Q: What is the target?

A: It is a protein from Geodermatophilus africanus that contains an AMP-binding enzyme C-terminal domain. The sequence used here may be just one domain of it.

Q: I have the two sequences.

Target: MEGRADDVLRFPGVTLRPLTLRSVFVATPEVVEYQVRQTARGVHAAAVVAAALDRAGLADRLRTALAGAGLPDPVVTVETVTAVPVDARTGKAKRFLSLAPGTAS

Starting binder, an 81-residue minibinder: SASAAERAEIEEFLGYARAAYRRGNFRKFKMIASVFADDSESPEIKKALRAFLSSIGGYEKPSRRERRAMLRALEEILRRL

Computed backbone of the complex, before any changes:
Amino acid sequence: MEGRADDVLRFPGVTLRPLTLRSVFVATPEVVEYQVRQTARGVHAAAVVAAALDRAGLADRLRTALAGAGLPDPVVTVETVTAVPVDARTGKAKRFLSLAPGTAS
Amino acid sequence: SASAAERAEIEEFLGYARAAYRRGNFRKFKMIASVFADDSESPEIKKALRAFLSSIGGYEKPSRRERRAMLRALEEILRRL
């Protein structure tokens, strides 16, 4: 298997690589950290911000990216948070949380 | 080819890293560098980016001169792609 399965968001009939969504966050100057949680119909994004964020605008851009990658009628929600949880063992933020457990092949 | 497309994506992300540098937004700069590390498929480049991120991780309020040196270092690593 090529690539990391735990970095991939799997929906019925659609598989998305994290780059699809990472590009949107990178392009949003107000966002300095983020965590994306997969939901049944799309994603929930938690964003740490350095300035006021147009949450509806970010949600629309994320929705457009998901739709462009083939997810039909995606649902996106965005909240601002003070911090993203870090893994105590590694000290790294986990930026993508999938619904599906990692699959053994 | 995929090589030309990969370089275009890198230059786009570097544009955002440079903007973060100009704004003095070190947190954003670090986040963008970590995205490069996560996205790179080259083991050599990933190793270099992880070492770079480790070397700058101790700074809280780097000076403008320090931030410029960090940007130049990031650009040098990515030039190897």

Where is the site?

A: It centers on the target helix carrying Arg22 and Val26, the following loop and the strand from Val32 to Tyr34, with Arg95 alongside. The binder faces it mainly with its first two helices. Every structure and effect here is computed rather than measured, with effects resting on how a model rates the predicted interface. Each mutant is compared with the template, the best design so far.

Q: What does Tyr16Leu+Met31Glu do, in the binder's first and second helices?

A: It is predicted to be very harmful, and the model finds no reliable placement for the binder. In the template, Tyr16 rests on the target's Val26 and Ala27, and Met31 on its Val26, Val32 and Tyr34. Burying a charge against that nonpolar patch is a plausible cause, but this mutant cannot separate the two mutations.

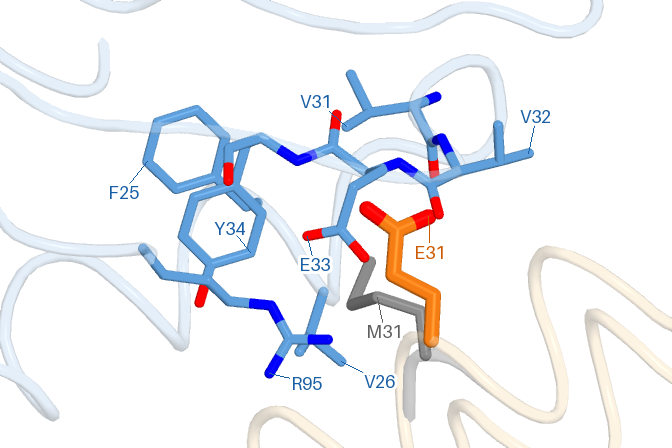
Met31Glu, laid onto the template's pose near the target's Val26, Val32 and Tyr34, with the old side chain gray, the new one orange and target residues blue. Dashes in these pictures mark polar contacts in a single prediction; some don't hold up in repeat predictions, and the text doesn't count them.

Q: And Glu41Asp, in the loop after the second helix?

A: The prediction shows it to be harmless, with no gain either. Neither acid holds a lasting contact with the target in this template.

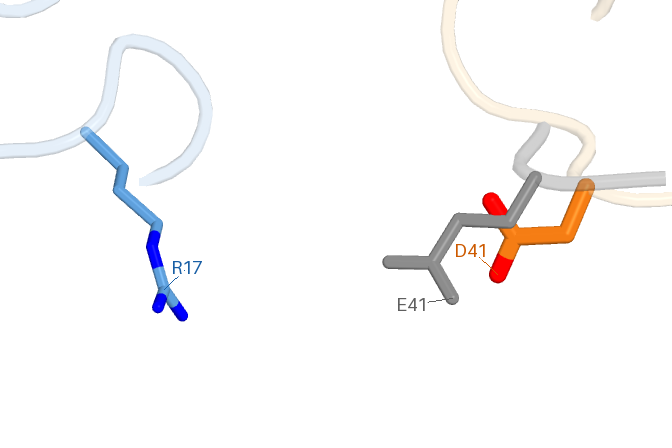
Glu41Asp, with the target's Arg17.

Q: How does Arg23Lys fare, in the first helix?

A: It comes out level. The arginine only grazes the target's Pro29, and the lysine makes no consistent contact, so there seems little to lose.

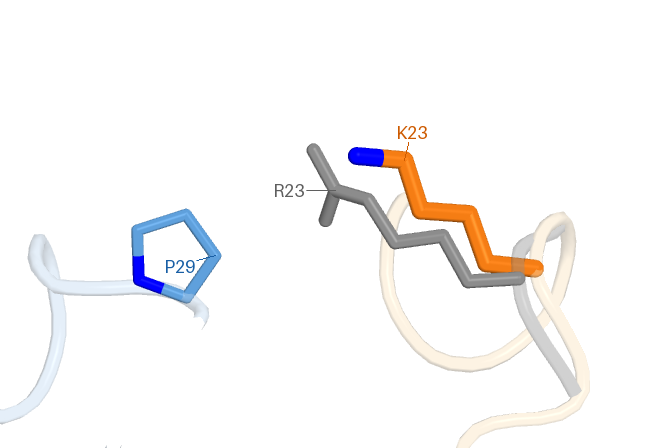
Arg23Lys, with the target's Pro29.

Q: What about Asp38Gln, in the second helix?

A: This is predicted to be harmless. A salt bridge to the target's Arg95 becomes a hydrogen bond to the same residue, which suggests a neutral polar partner serves about as well as a charged one.

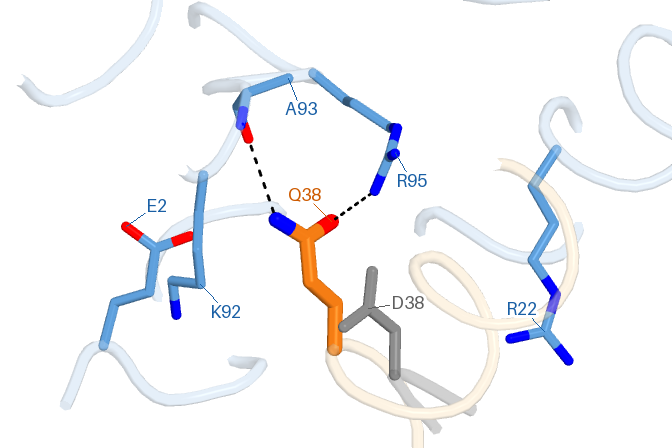
Asp38Gln, with target residues including Arg22, Lys92 and Arg95.

Q: What happens with Lys28Tyr, in the same helix?

A: It comes out behind in the prediction. The lysine hydrogen-bonds to the backbone of the target's Phe25, Val26, Thr28 and Val31, where the helix ends. Helix ends expose carbonyl oxygens that suit a positively charged amine. Tyrosine lies against Val26 and Pro29 but keeps only the bond to Val26. The binder's Phe13 and Met31 also lose touch with Val26, and new contacts elsewhere apparently do not compensate.

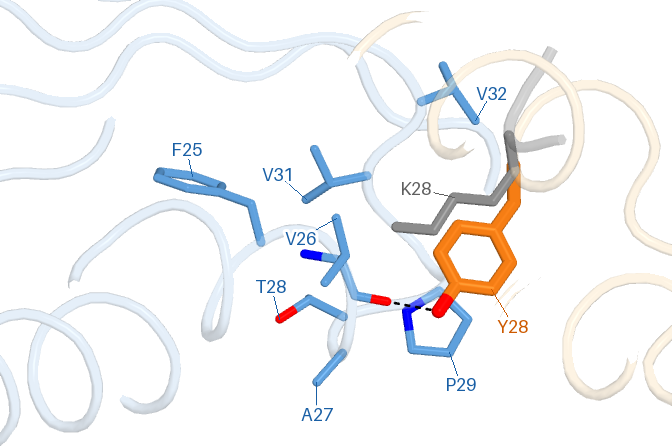
Lys28Tyr, with the target's Phe25, Val26, Thr28, Pro29 and Val31.

Q: What is the outcome for Met31Phe?

A: It is predicted to be helpful, and becomes the template. Phenylalanine keeps methionine's contacts with the target's Val26, Val32 and Tyr34 and adds Glu33, while the binder's Lys28 now also meets Pro29. A broad, rigid ring probably covers this surface between helix and strand more fully than a flexible chain.

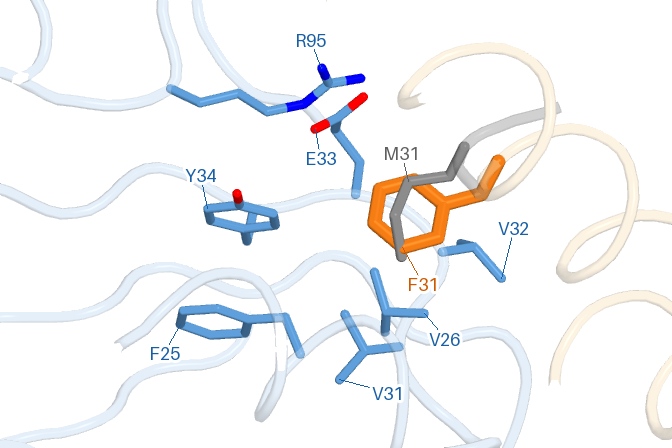
Met31Phe, with the target's Val26, Val32, Glu33 and Tyr34.

Q: And Phe31Tyr on that template?

A: The two come out about even, so phenylalanine stays. Tyrosine hydrogen-bonds to the target's Arg95 and Tyr34 backbone, but leaves Val26. The binder shifts, gaining salt bridges to Arg22 and Glu33 while its Glu9 and Phe13 lose contacts along the target helix. The gains and losses seem to cancel.

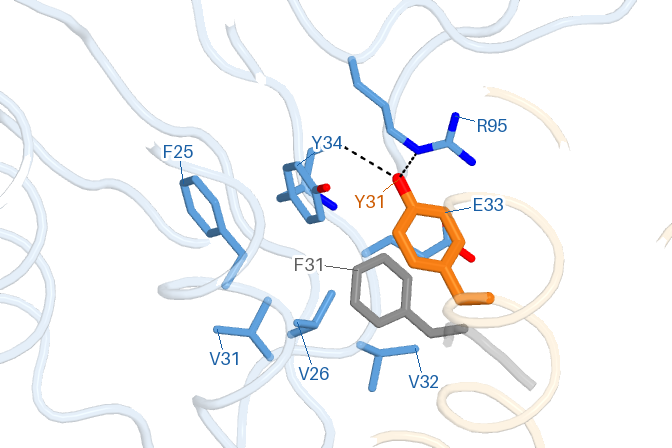
Phe31Tyr, with the target's Val26, Glu33, Tyr34 and Arg95.

Q: What does Phe36Tyr+Asp39Thr do, further along the second helix?

A: The pair comes out ahead in the prediction and is carried forward with Phe31. Phe36 had no stable target contact, whereas Tyr36 leans on the target's Arg22 and Val26. Thr39 replaces aspartate's salt bridge to Arg22 with a hydrogen bond and reaches Pro18.

The binder's Glu12 now pairs with Arg22, as does Glu9, which leaves Leu19. Its Val35 gains the target's Tyr34, though its Phe13 loses Ser23 and Val26. A closer fit around Arg22 may explain the gain, but neither mutation can be credited alone.

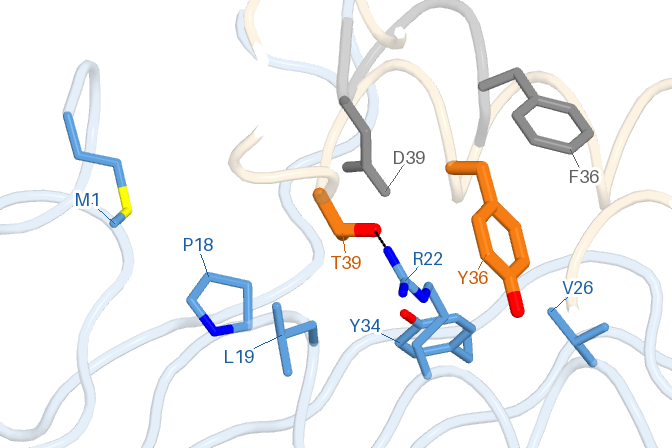
Phe36Tyr+Asp39Thr, with the target's Pro18, Arg22 and Val26.

Q: How about Glu9Arg+Arg27Phe, in the first and second helices?

A: That mutant falls far behind in the prediction. Arg9 gives up glutamate's salt bridge to the target's Arg22 and only brushes Leu19, while Phe27 loses arginine's contact with the target's Val32. The binder moves, and its Glu12 and Val35 lose Arg22 too. Repulsion between Arg9 and Arg22 is a reasonable suspect, though the change at position 27 may share the blame.

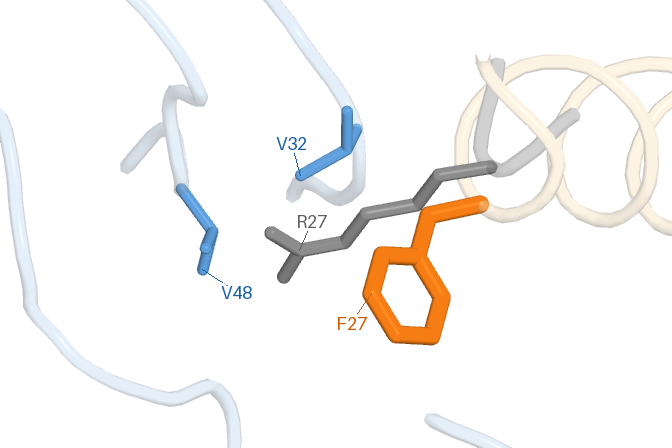
Arg27Phe, with the target's Val32 and Val48.

Q: What is the effect of Glu41Phe?

A: It is predicted to be harmless. In the current template, Glu41 lies against the target's Arg17 and Leu19 and forms a salt bridge with Arg17. Phenylalanine keeps none of this, so these peripheral contacts appear to matter little.

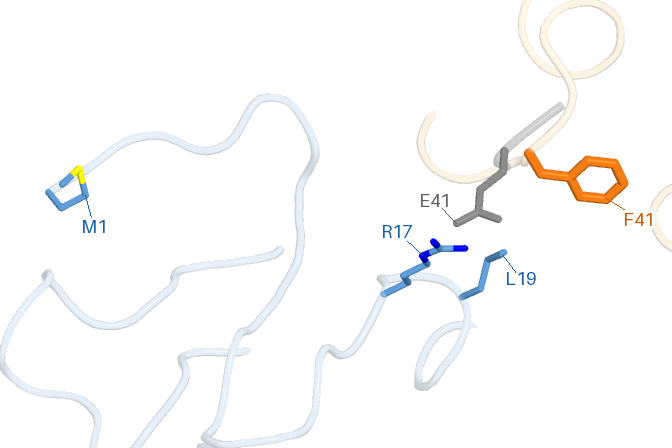
Glu41Phe, with the target's Arg17 and Leu19.

Q: And Phe31Ile?

A: The prediction makes it strongly harmful. The ring spans the target's Val26 and Val31 through Tyr34, while isoleucine touches only Val32. Being nonpolar is evidently not enough: this short, branched side chain probably lacks the reach of methionine, phenylalanine or tyrosine.

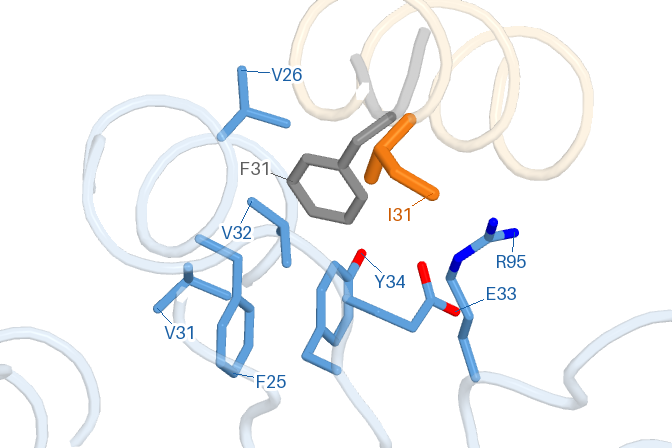
Phe31Ile, with the target's Val26, Val31, Val32, Glu33 and Tyr34.

Q: Where does Lys28Met come out?

A: Far behind, with no dependable arrangement predicted for the complex. Methionine is roughly as long as lysine but cannot donate hydrogen bonds to the backbone at the end of the target helix. Together with the tyrosine mutant, this points to the amine as the important part.

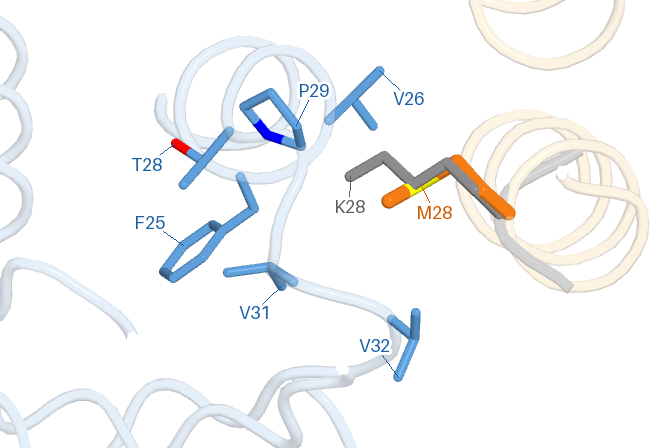
Lys28Met, laid onto the template's pose, with the target's Phe25, Val26, Thr28 and Val31.

Q: What does Ser54Arg do, in the third helix?

A: It leaves the prediction essentially unchanged. Neither side chain engages the target, so the extra length and charge seem to have nothing to act on.

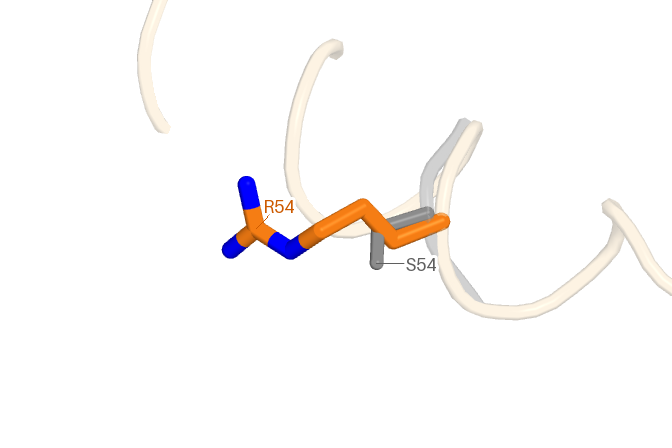
Ser54Arg, with no target residue close enough to be drawn.

Q: And Tyr16Asn?

A: It is predicted to be harmless. Tyrosine covers the target's Ser23, Val26 and Ala27. Asparagine keeps only Val26, while the binder's Arg23 settles against Pro29. A ring seems dispensable here, which hints that Met31Glu drove the loss in Tyr16Leu+Met31Glu, although the template and the replacement both differ.

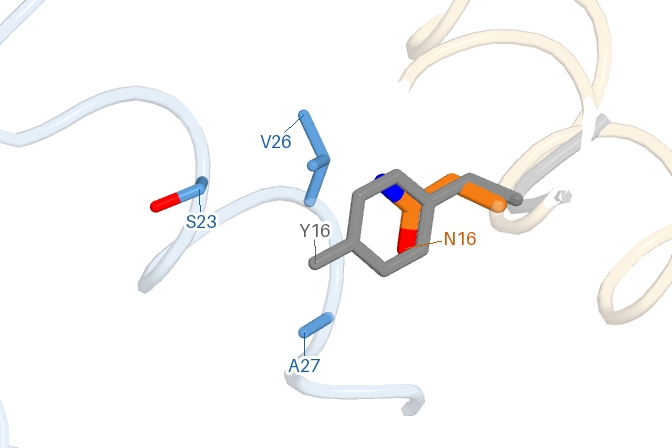
Tyr16Asn, with the target's Ser23, Val26 and Ala27.

Q: How does Glu41Asp fare on the current template?

A: It comes out level, as before. Aspartate retains the salt bridge to the target's Arg17 but no longer nestles against Arg17 and Leu19, consistent with a tolerant position.

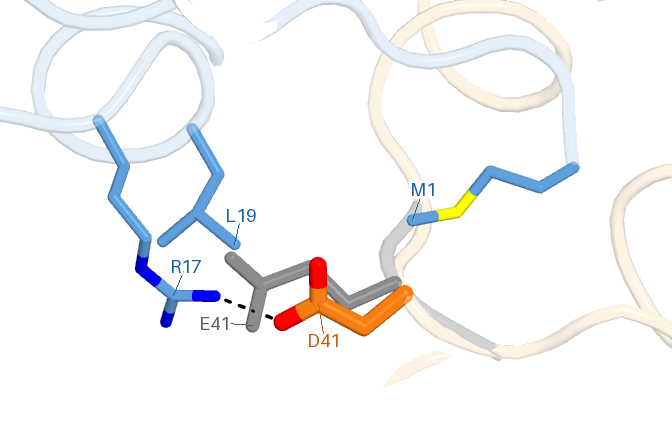
Glu41Asp, with the target's Arg17 and Leu19.

Q: What about Val35Thr+Tyr36Phe, in the second helix?

A: A large harmful effect is predicted. Val35 sits among the target's Arg22, Val26, Tyr34 and Arg95, and threonine keeps only Arg22. Phe36 loses tyrosine's contacts with Arg22 and Val26. Threonine may be too polar for that enclosed spot, and the tyrosine hydroxyl may help position the ring, but their shares cannot be told apart.

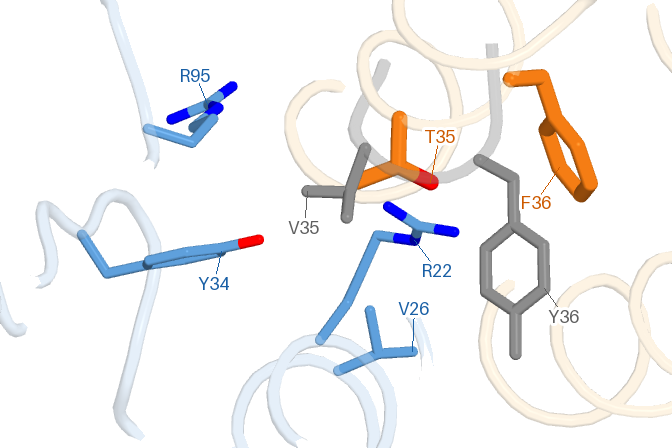
Val35Thr+Tyr36Phe, with the target's Arg22, Val26, Tyr34 and Arg95.

Q: What follows from Ile32Val in the binder?

A: The mutation is predicted to be harmless. The smaller side chain still reaches the target's Val26, and the binder's Arg23 picks up Pro29. Isoleucine's extra carbon appears unnecessary.

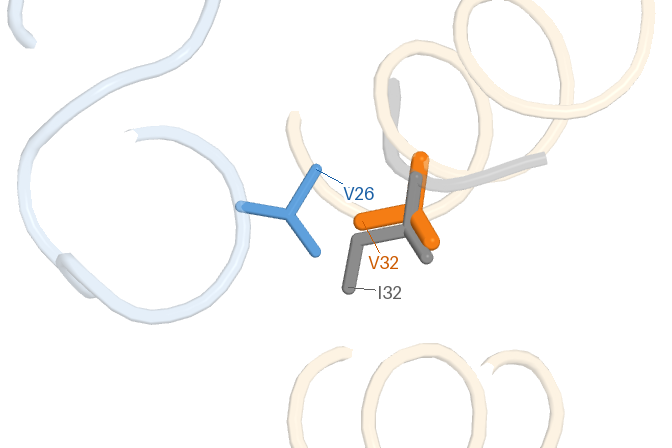
Ile32Val, with the target's Val26.

Q: And Phe31Lys+Glu41Gln?

A: It comes out far behind, and the model cannot settle on a placement. The template has Phe31 against the target's Val26 and neighboring strand, and Glu41 paired with Arg17. Because position 41 tolerates both aspartate and phenylalanine, the likelier cause is replacing the ring with a charged chain on a largely nonpolar patch, though that mutation is not isolated.

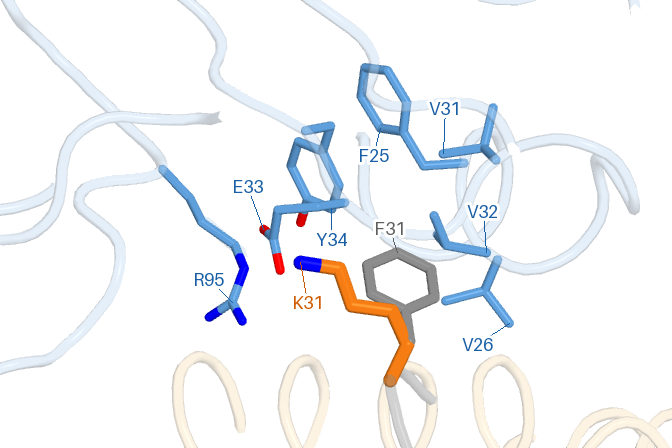
Phe31Lys, laid onto the template's pose, with the target's Val26, Val32, Glu33 and Tyr34.

Q: Which design is best overall?

A: The one carrying Met31Phe+Phe36Tyr+Asp39Thr. It comes out far ahead of the starting binder, and its interface is predicted with confidence, although whether it really binds is unknown.

Final binder: SASAAERAEIEEFLGYARAAYRRGNFRKFKFIASVYADTSESPEIKKALRAFLSSIGGYEKPSRRERRAMLRALEEILRRL

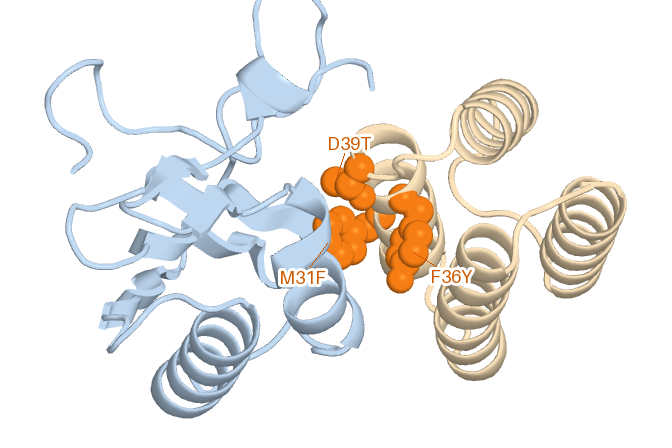
The whole final complex, with the target pale blue, the binder pale orange and the side chains that differ from the start as orange spheres.

Q: What does this target want from a binder?

A: The predictions favor an interface carried by the binder's second helix. Position 28 needs lysine's amine to meet the backbone at the end of the target helix. Position 31 does best with an aromatic ring, phenylalanine or tyrosine, lying against the target's strand from Val32 to Tyr34.

Around the target's Arg22 and Val26, they favor nonpolar Val35, aromatic Tyr36 and small, polar Thr39, with the acids Glu9 and Glu12 nearby, though that evidence comes from paired mutations and modelled contacts. Binder position 32 accepts isoleucine or valine, and position 38 aspartate or glutamine facing the target's Arg95. Positions 16, 23, 41 and 54 tolerate the replacements tried singly.

The predictions argue against replacing Lys28 or putting a short, branched side chain at 31. Less certainly, they also argue against a charge at 31, a polar residue at 35 and a positive charge facing the target's Arg22.